The binder covers a largely helical surface on the N-terminal domain of an IS110-like transposase protein from Actinomycetes. Proline, leucine, isoleucine and tryptophan make a greasy strip there, flanked by charged side chains, and the 68-residue minibinder lays two helices across it. All structures and binding effects here are computed, not measured, and may be mistaken.

Target: MVALGIDAHKHNHTVVAVDDLGRKLGERTSGTTTPDHLQLVIWAEWFGADRRWAVEDCRHLPRLLERDLLTAGEQIVRVPPKLMAHARDGARSYGKSDPIDALAVARAALREPDLPAGA

Starting binder: QDEYYSDADASIEALFKIAVEVFLEMFEEMEKNKGGNEEVREKAERMFARVMRIVMKLVIRLMEEAQQ

Modelled complex:
């Protein structure tokens, strides 16, 4: 299973894919339009069909991204802020970049089997 | 009949352009592998089929929203 962590920051989405051991498979920055989201899904397809997208459990989750991923048939899980705090502590040694936050979300999703499935 | 020029129309056009780009990339991979690498050909065909299915779902969704 592949986990894709999304850090929706500013006007872009940063996504990091990890394998089931938490090893980084790749990284991509996406724009916020429906065509951008299609290209993001095409990119994710290369890692494998068995995948889940993890997003921070925030009240301002980009609605268009969520809708486009669900329409494309993707599975989304939400990561509580409590779990994000622990994951970020492990990654902060190299600064505050969006790939570090996205990696933390992806790894948190792997370690918490009880996360609610988005569909 | 429809007066809506919306982000939906621009998005639908861009989605089809992406599908064409994937299609052309598939043909380029087939040209590079004229020696008959069957795995590369089959993977490209599956990728294109999946992309087309997703494009159609997104287009249908955008058209439904634009017709409200």
């Amino acid at each position: 299973m592949v986990a894709l962590g999304i850090d929706a920051h500013k006007h872009n989405h940063t996504v990091v894919a990890v394998d089931d051991l938490g090893r980084k498979l790749g990284e991509r920055t996406s724009g916020t339009t429906t065509p951008d989201h299609l290209q993001l899904v095409i990119w994710a397809e290369w890692f494998g069909a068995d995948r889940r997208w993890a997003v921070e459990d925030c009240r301002h989750l980009p609605r268009l991204l969520e809708r486009d991923l669900l329409t494309a048939g993707e599975q989304i899980v939400r990561v509580p802020p409590k779990l994000m705090a622990h994951a970020r502590d492990g990654a902060r040694s190299y600064g505050k970049s969006d790939p570090i936050d996205a990696l933390a979300v992806a790894r948190a999703a792997l370690r918490e089997p009880d996360l609610p499935a988005g569909a | 009949q429809d007066e809506y020029y919306s982000d939906a129309d621009a998005s639908i056009e861009a989605l089809f352009k992406i599908a064409v780009e994937v299609f052309l990339e598939m043909f380029e991979e087939m040209e590079k592998n004229k020696g008959g690498n069957e795995e590369v050909r089959e993977k490209a065909e599956r990728m294109f089929a999946r992309v087309m299915r997703i494009v159609m779902k997104l287009v249908i969704r955008l058209m439904e929203e634009a017709q409200q």

Every replacement is in the binder. The parent is the best design so far, and it changes only when a mutant improves on it.

## Mutant 1

Q: On the binder's second helix, Arg50 forms a salt bridge with target Glu45, Ile54 touches target Leu38 and Ala72, and Glu65 pairs with target Arg67. Is R50D/I54S/E65R predicted to bind worse?

A: Yes, far worse, with no reliable placement on the target. Two attractive charge pairs probably turn repulsive while a nonpolar contact turns polar, but no single replacement can be blamed.

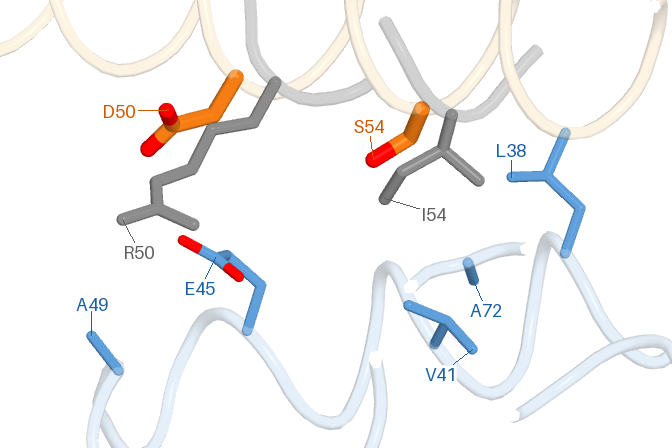
I54S and R50D, overlaid on the parent's pose near target Leu38, Glu45 and Ala72, with old side chains gray, new ones orange and target residues blue. The close-ups each come from a single predicted structure, whose polar contacts are dashed; the discussion ignores those that don't recur across predictions.

## Mutant 2

Q: Binder Leu58 sits among target Thr34, Leu38, Asp68 and Thr71. Does L58A bind less well than the parent in the prediction?

A: Yes, much less well, and no dependable bound arrangement emerges. Alanine is likely too short to fill the space among these residues, leaving a hole in the interface.

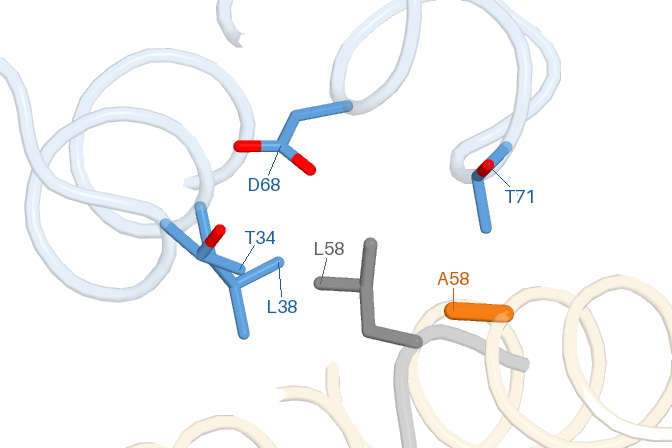
L58A with target Thr34, Leu38, Asp68 and Thr71.

## Mutant 3

Q: Binder Glu13, on the first helix, has no lasting target contact. True or false: E13K boosts predicted affinity.

A: False; it stays level. Lysine finds no partner either, which probably explains why reversing the charge matters so little.

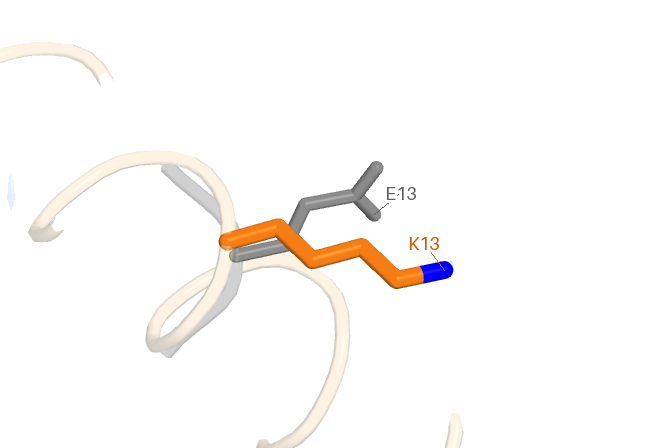
E13K, with no target residue close enough to draw.

## Mutant 4

Q: Binder Lys43, on the second helix, makes no consistent contact. Would K43R be expected to bind better or worse than the parent?

A: Neither; about the same. Arginine keeps the charge and just grazes target Trp46, apparently too lightly to help.

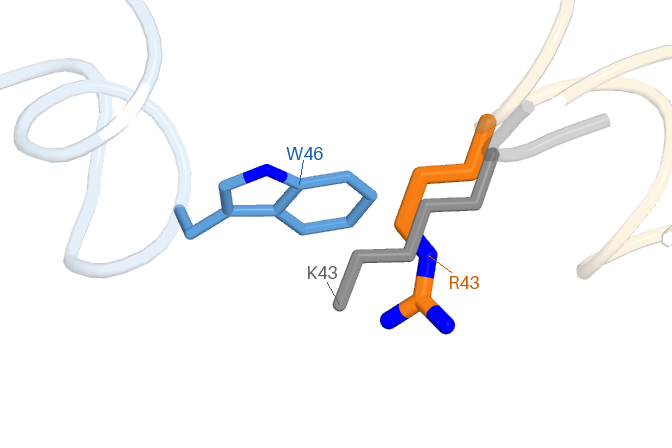
K43R beside target Trp46.

## Mutant 5

Q: Binder Ala14 rests against target Pro35. Is A14M predicted to bind worse?

A: No, about equally. Methionine meets the same proline and gains no other partner, so its extra length seems to be accommodated but unused.

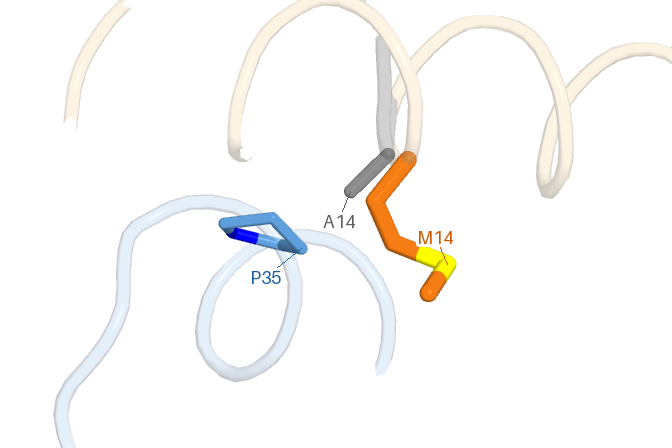
A14M beside target Pro35.

## Mutant 6

Q: Binder Ala14 meets target Pro35, Arg50 pairs with target Glu45, and Val51 touches target Ile42. Does modelling have A14I/R50L/V51P binding less well than the parent?

A: Yes, far less well, with no trustworthy docked structure. Leucine cannot form the salt bridge, and proline, lacking a backbone amide hydrogen, may disrupt the second helix. Both are plausible causes, though none of the three replacements is tested alone.

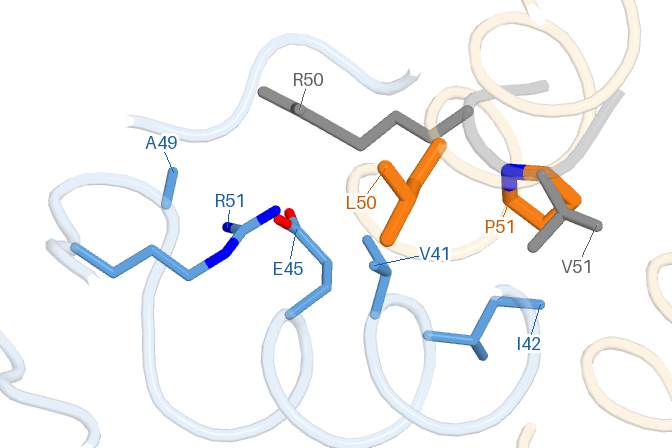
R50L and V51P near target Ile42 and Glu45.

## Mutant 7

Q: Binder Lys43 has no regular partner on the target. True or false: K43E raises computed affinity.

A: False; it holds steady. Glutamate also stays free of the target, and binder Arg50 loses its close packing with target Glu45 at no evident cost. Charge at position 43 appears unimportant.

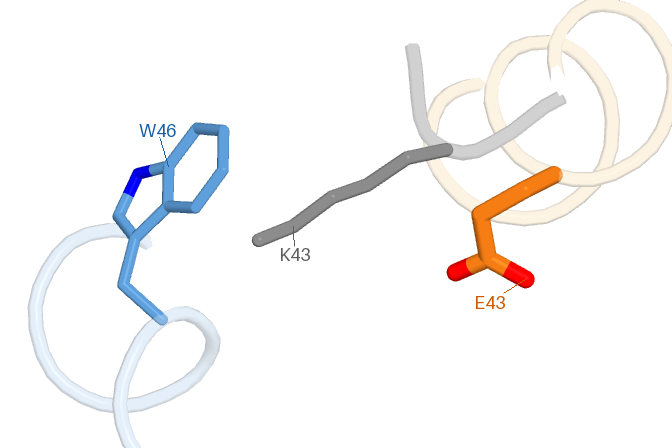
K43E near target Trp46.

## Mutant 8

Q: Binder Ser11 touches target Pro35, Val22 touches target Ile42, and Glu65 forms a salt bridge with target Arg67. Would S11D/V22A/E65D be predicted to bind better or worse?

A: Better, and it becomes the parent. All three new residues keep their predecessors' partners. Elsewhere, binder Glu25 reaches target Trp46, Lys57 reaches target Thr71, and Arg61 hydrogen-bonds to the backbone of target Arg67, while Ile54 loses target Leu38. Shorter side chains at 22 and 65 may let the helices settle differently, but the gain belongs to the trio.

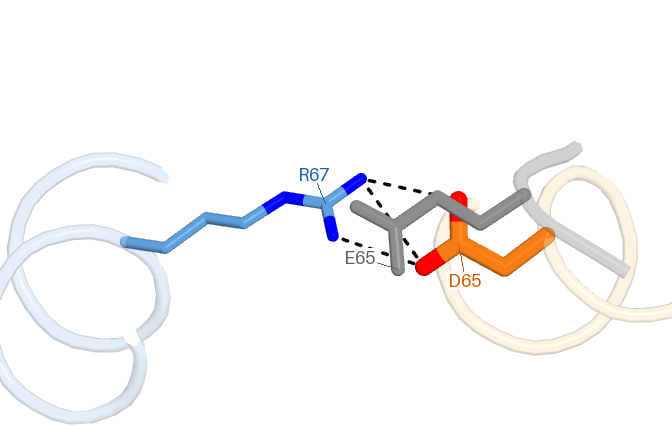
E65D beside target Arg67.

## Mutant 9

Q: In this parent, Ala44 on the second helix makes no sustained target contact. Is A44L expected to bind worse?

A: No, better, and it is carried forward as the parent. Leucine reaches target Trp46, probably covering ring surface that alanine is too small to shield. The improvement comes despite binder Leu58 losing touch with target Thr34.

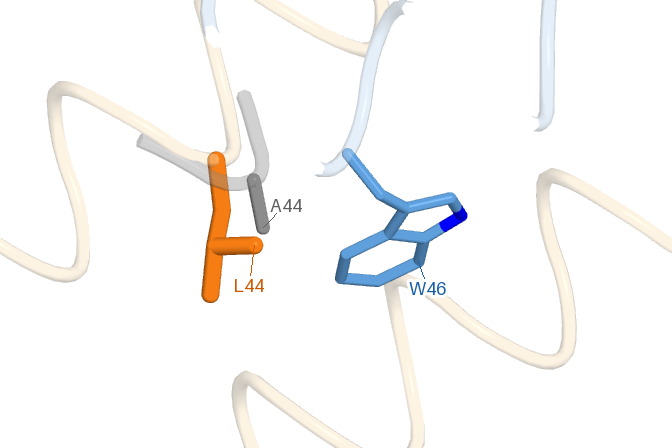
A44L beside target Trp46.

## Mutant 10

Q: Binder Arg46 lies on the second helix without a stable target contact. Does R46D bind less well than the parent in the model?

A: No, just as well. Aspartate is equally unengaged, which likely makes the reversal harmless. Binder Leu58 regains target Thr34 without apparent benefit.

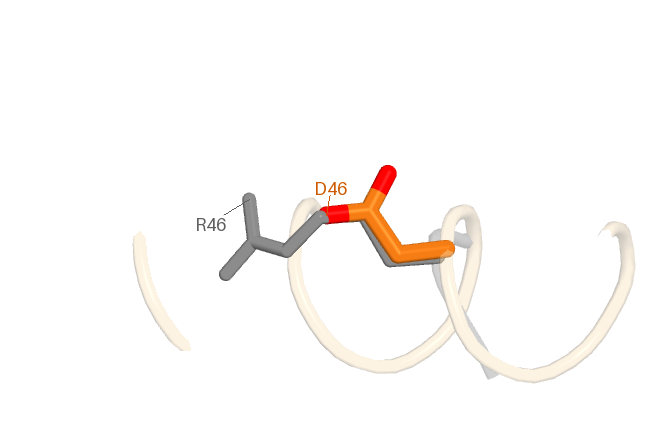
R46D, with no target residue near enough to show.

## Mutant 11

Q: Binder Phe16 and Leu24 have no lasting target contacts, while Ile54 touches target Ala72. True or false: F16L/L24A/I54A increases predicted affinity.

A: False; it is essentially unchanged. Positions 16 and 24 remain off the interface, and Ala54 still meets target Ala72, suggesting that a methyl group suffices there in this parent.

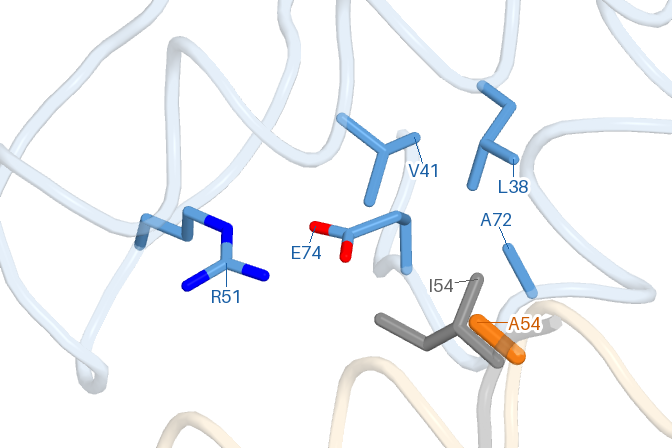
I54A among target Leu38, Val41 and Ala72.

## Mutant 12

Q: Binder Glu64, late in the second helix, has no consistent target partner. Would E64A be predicted to bind better or worse?

A: Neither; much the same. Alanine adds no contact. Unlike neighbouring binder Asp65, this acid has no salt bridge with the target to lose.

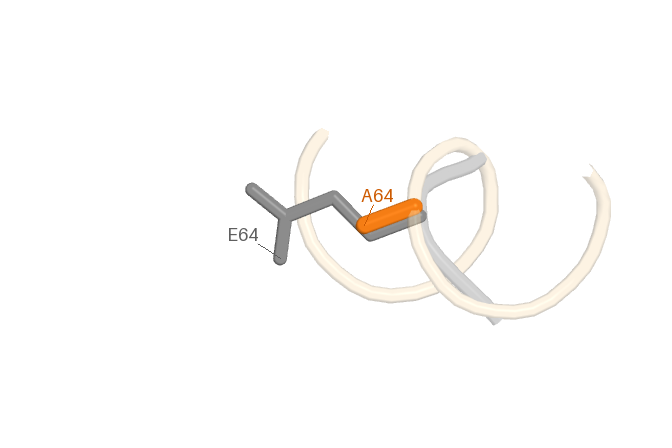
E64A, with no target residue within drawing range.

## Mutant 13

Q: Binder Ile54 touches target Ala72, while Ile60 and Gln67 make no regular target contact. Is I54A/I60A/Q67L going to bind worse in the prediction?

A: No, about equally. Ala54 again retains target Ala72, and the other two remain unengaged, further evidence that position 54 needs little bulk.

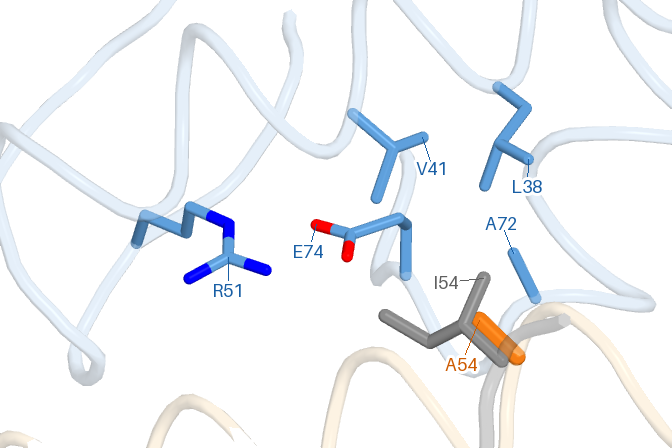
I54A with target Leu38, Val41 and Ala72.

## Mutant 14

Q: Binder Ser6, near the start of the first helix, has no lasting target contact. Is S6K expected to bind less well than the parent?

A: No, just as well. Even the long lysine gains no partner, presumably because the target is too distant.

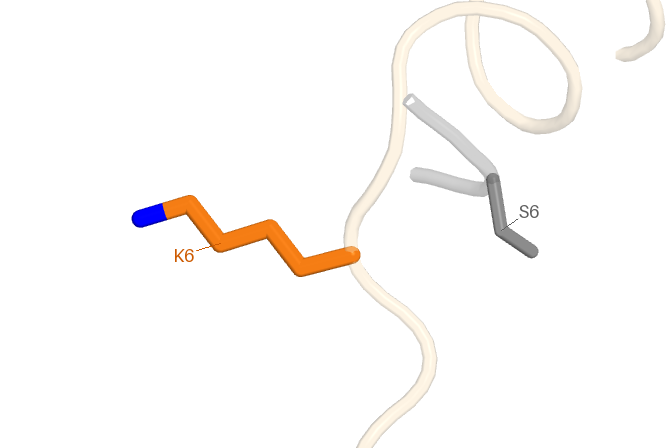
S6K, with the old binder overlaid on the new pose and no target residue close enough to draw.

## Mutant 15

Q: Binder Ser6, and Val40 and Ala49 on the second helix, all lack stable target contacts. True or false: S6K/V40K/A49K boosts modelled affinity.

A: False; it stays level. None of the lysines engages the target, so positive charge without a partner seems to offer little.

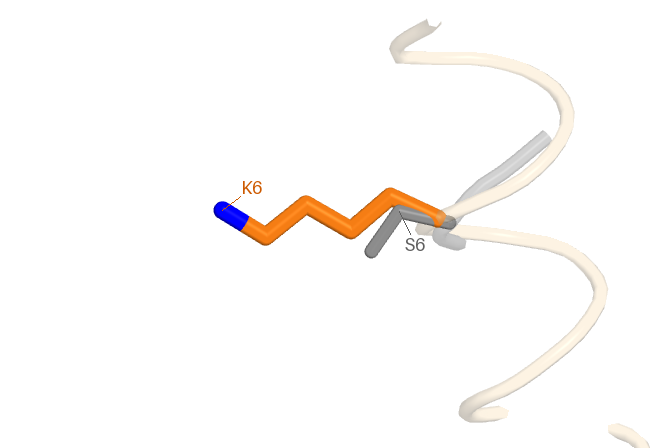
S6K, with no target residue near enough to show.

## Mutant 16

Q: Binder Met26 lies against target Trp46, while Tyr5 and Arg41 have no consistent target partners. Would Y5F/M26I/R41A be expected to bind better or worse?

A: Neither; about the same. Isoleucine keeps the tryptophan contact, likely one nonpolar side chain standing in for another. Positions 5 and 41 stay uninvolved, and binder Ile54 picks up target Val41 without clear gain.

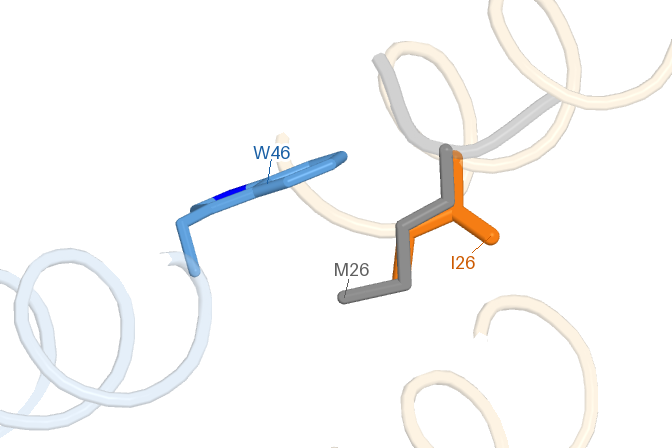
M26I beside target Trp46.

## What the target wants

The best design is mutant 9, which carries S11D/V22A/A44L/E65D and is predicted to bind better than the starting binder, with a confidently modelled interface.

Final binder: QDEYYSDADADIEALFKIAVEAFLEMFEEMEKNKGGNEEVREKLERMFARVMRIVMKLVIRLMEDAQQ

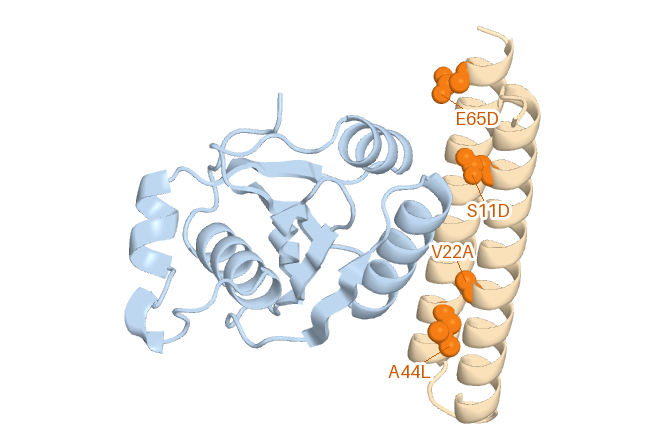
The final complex, with the target pale blue, the binder pale orange and side chains that differ from the start as orange spheres.

The predictions favor nonpolar coverage of the target's greasy strip. The clearest cases are a leucine-sized side chain at binder position 58, beside target Leu38, Asp68 and Thr71, and leucine at 44, joining binder Met26 and Met47 around target Trp46. Binder Leu15, Ile18, Val51 and Val55 cover target Pro35, Leu38 and Ile42, though none is varied alone. Alanine appears sufficient at binder positions 14, 22 and 54.

At the flanks, the predictions favor keeping complementary charges: binder Arg50 opposite target Glu45, and an acid at 65 opposite target Arg67. That evidence comes from combined replacements, and Asp65 earns its place only together with Asp11 and Ala22.

They argue against shrinking binder Leu58 to alanine and, less certainly, against breaking those salt bridges or putting proline inside the second helix. Changing charges that have no target partner brings no predicted gain.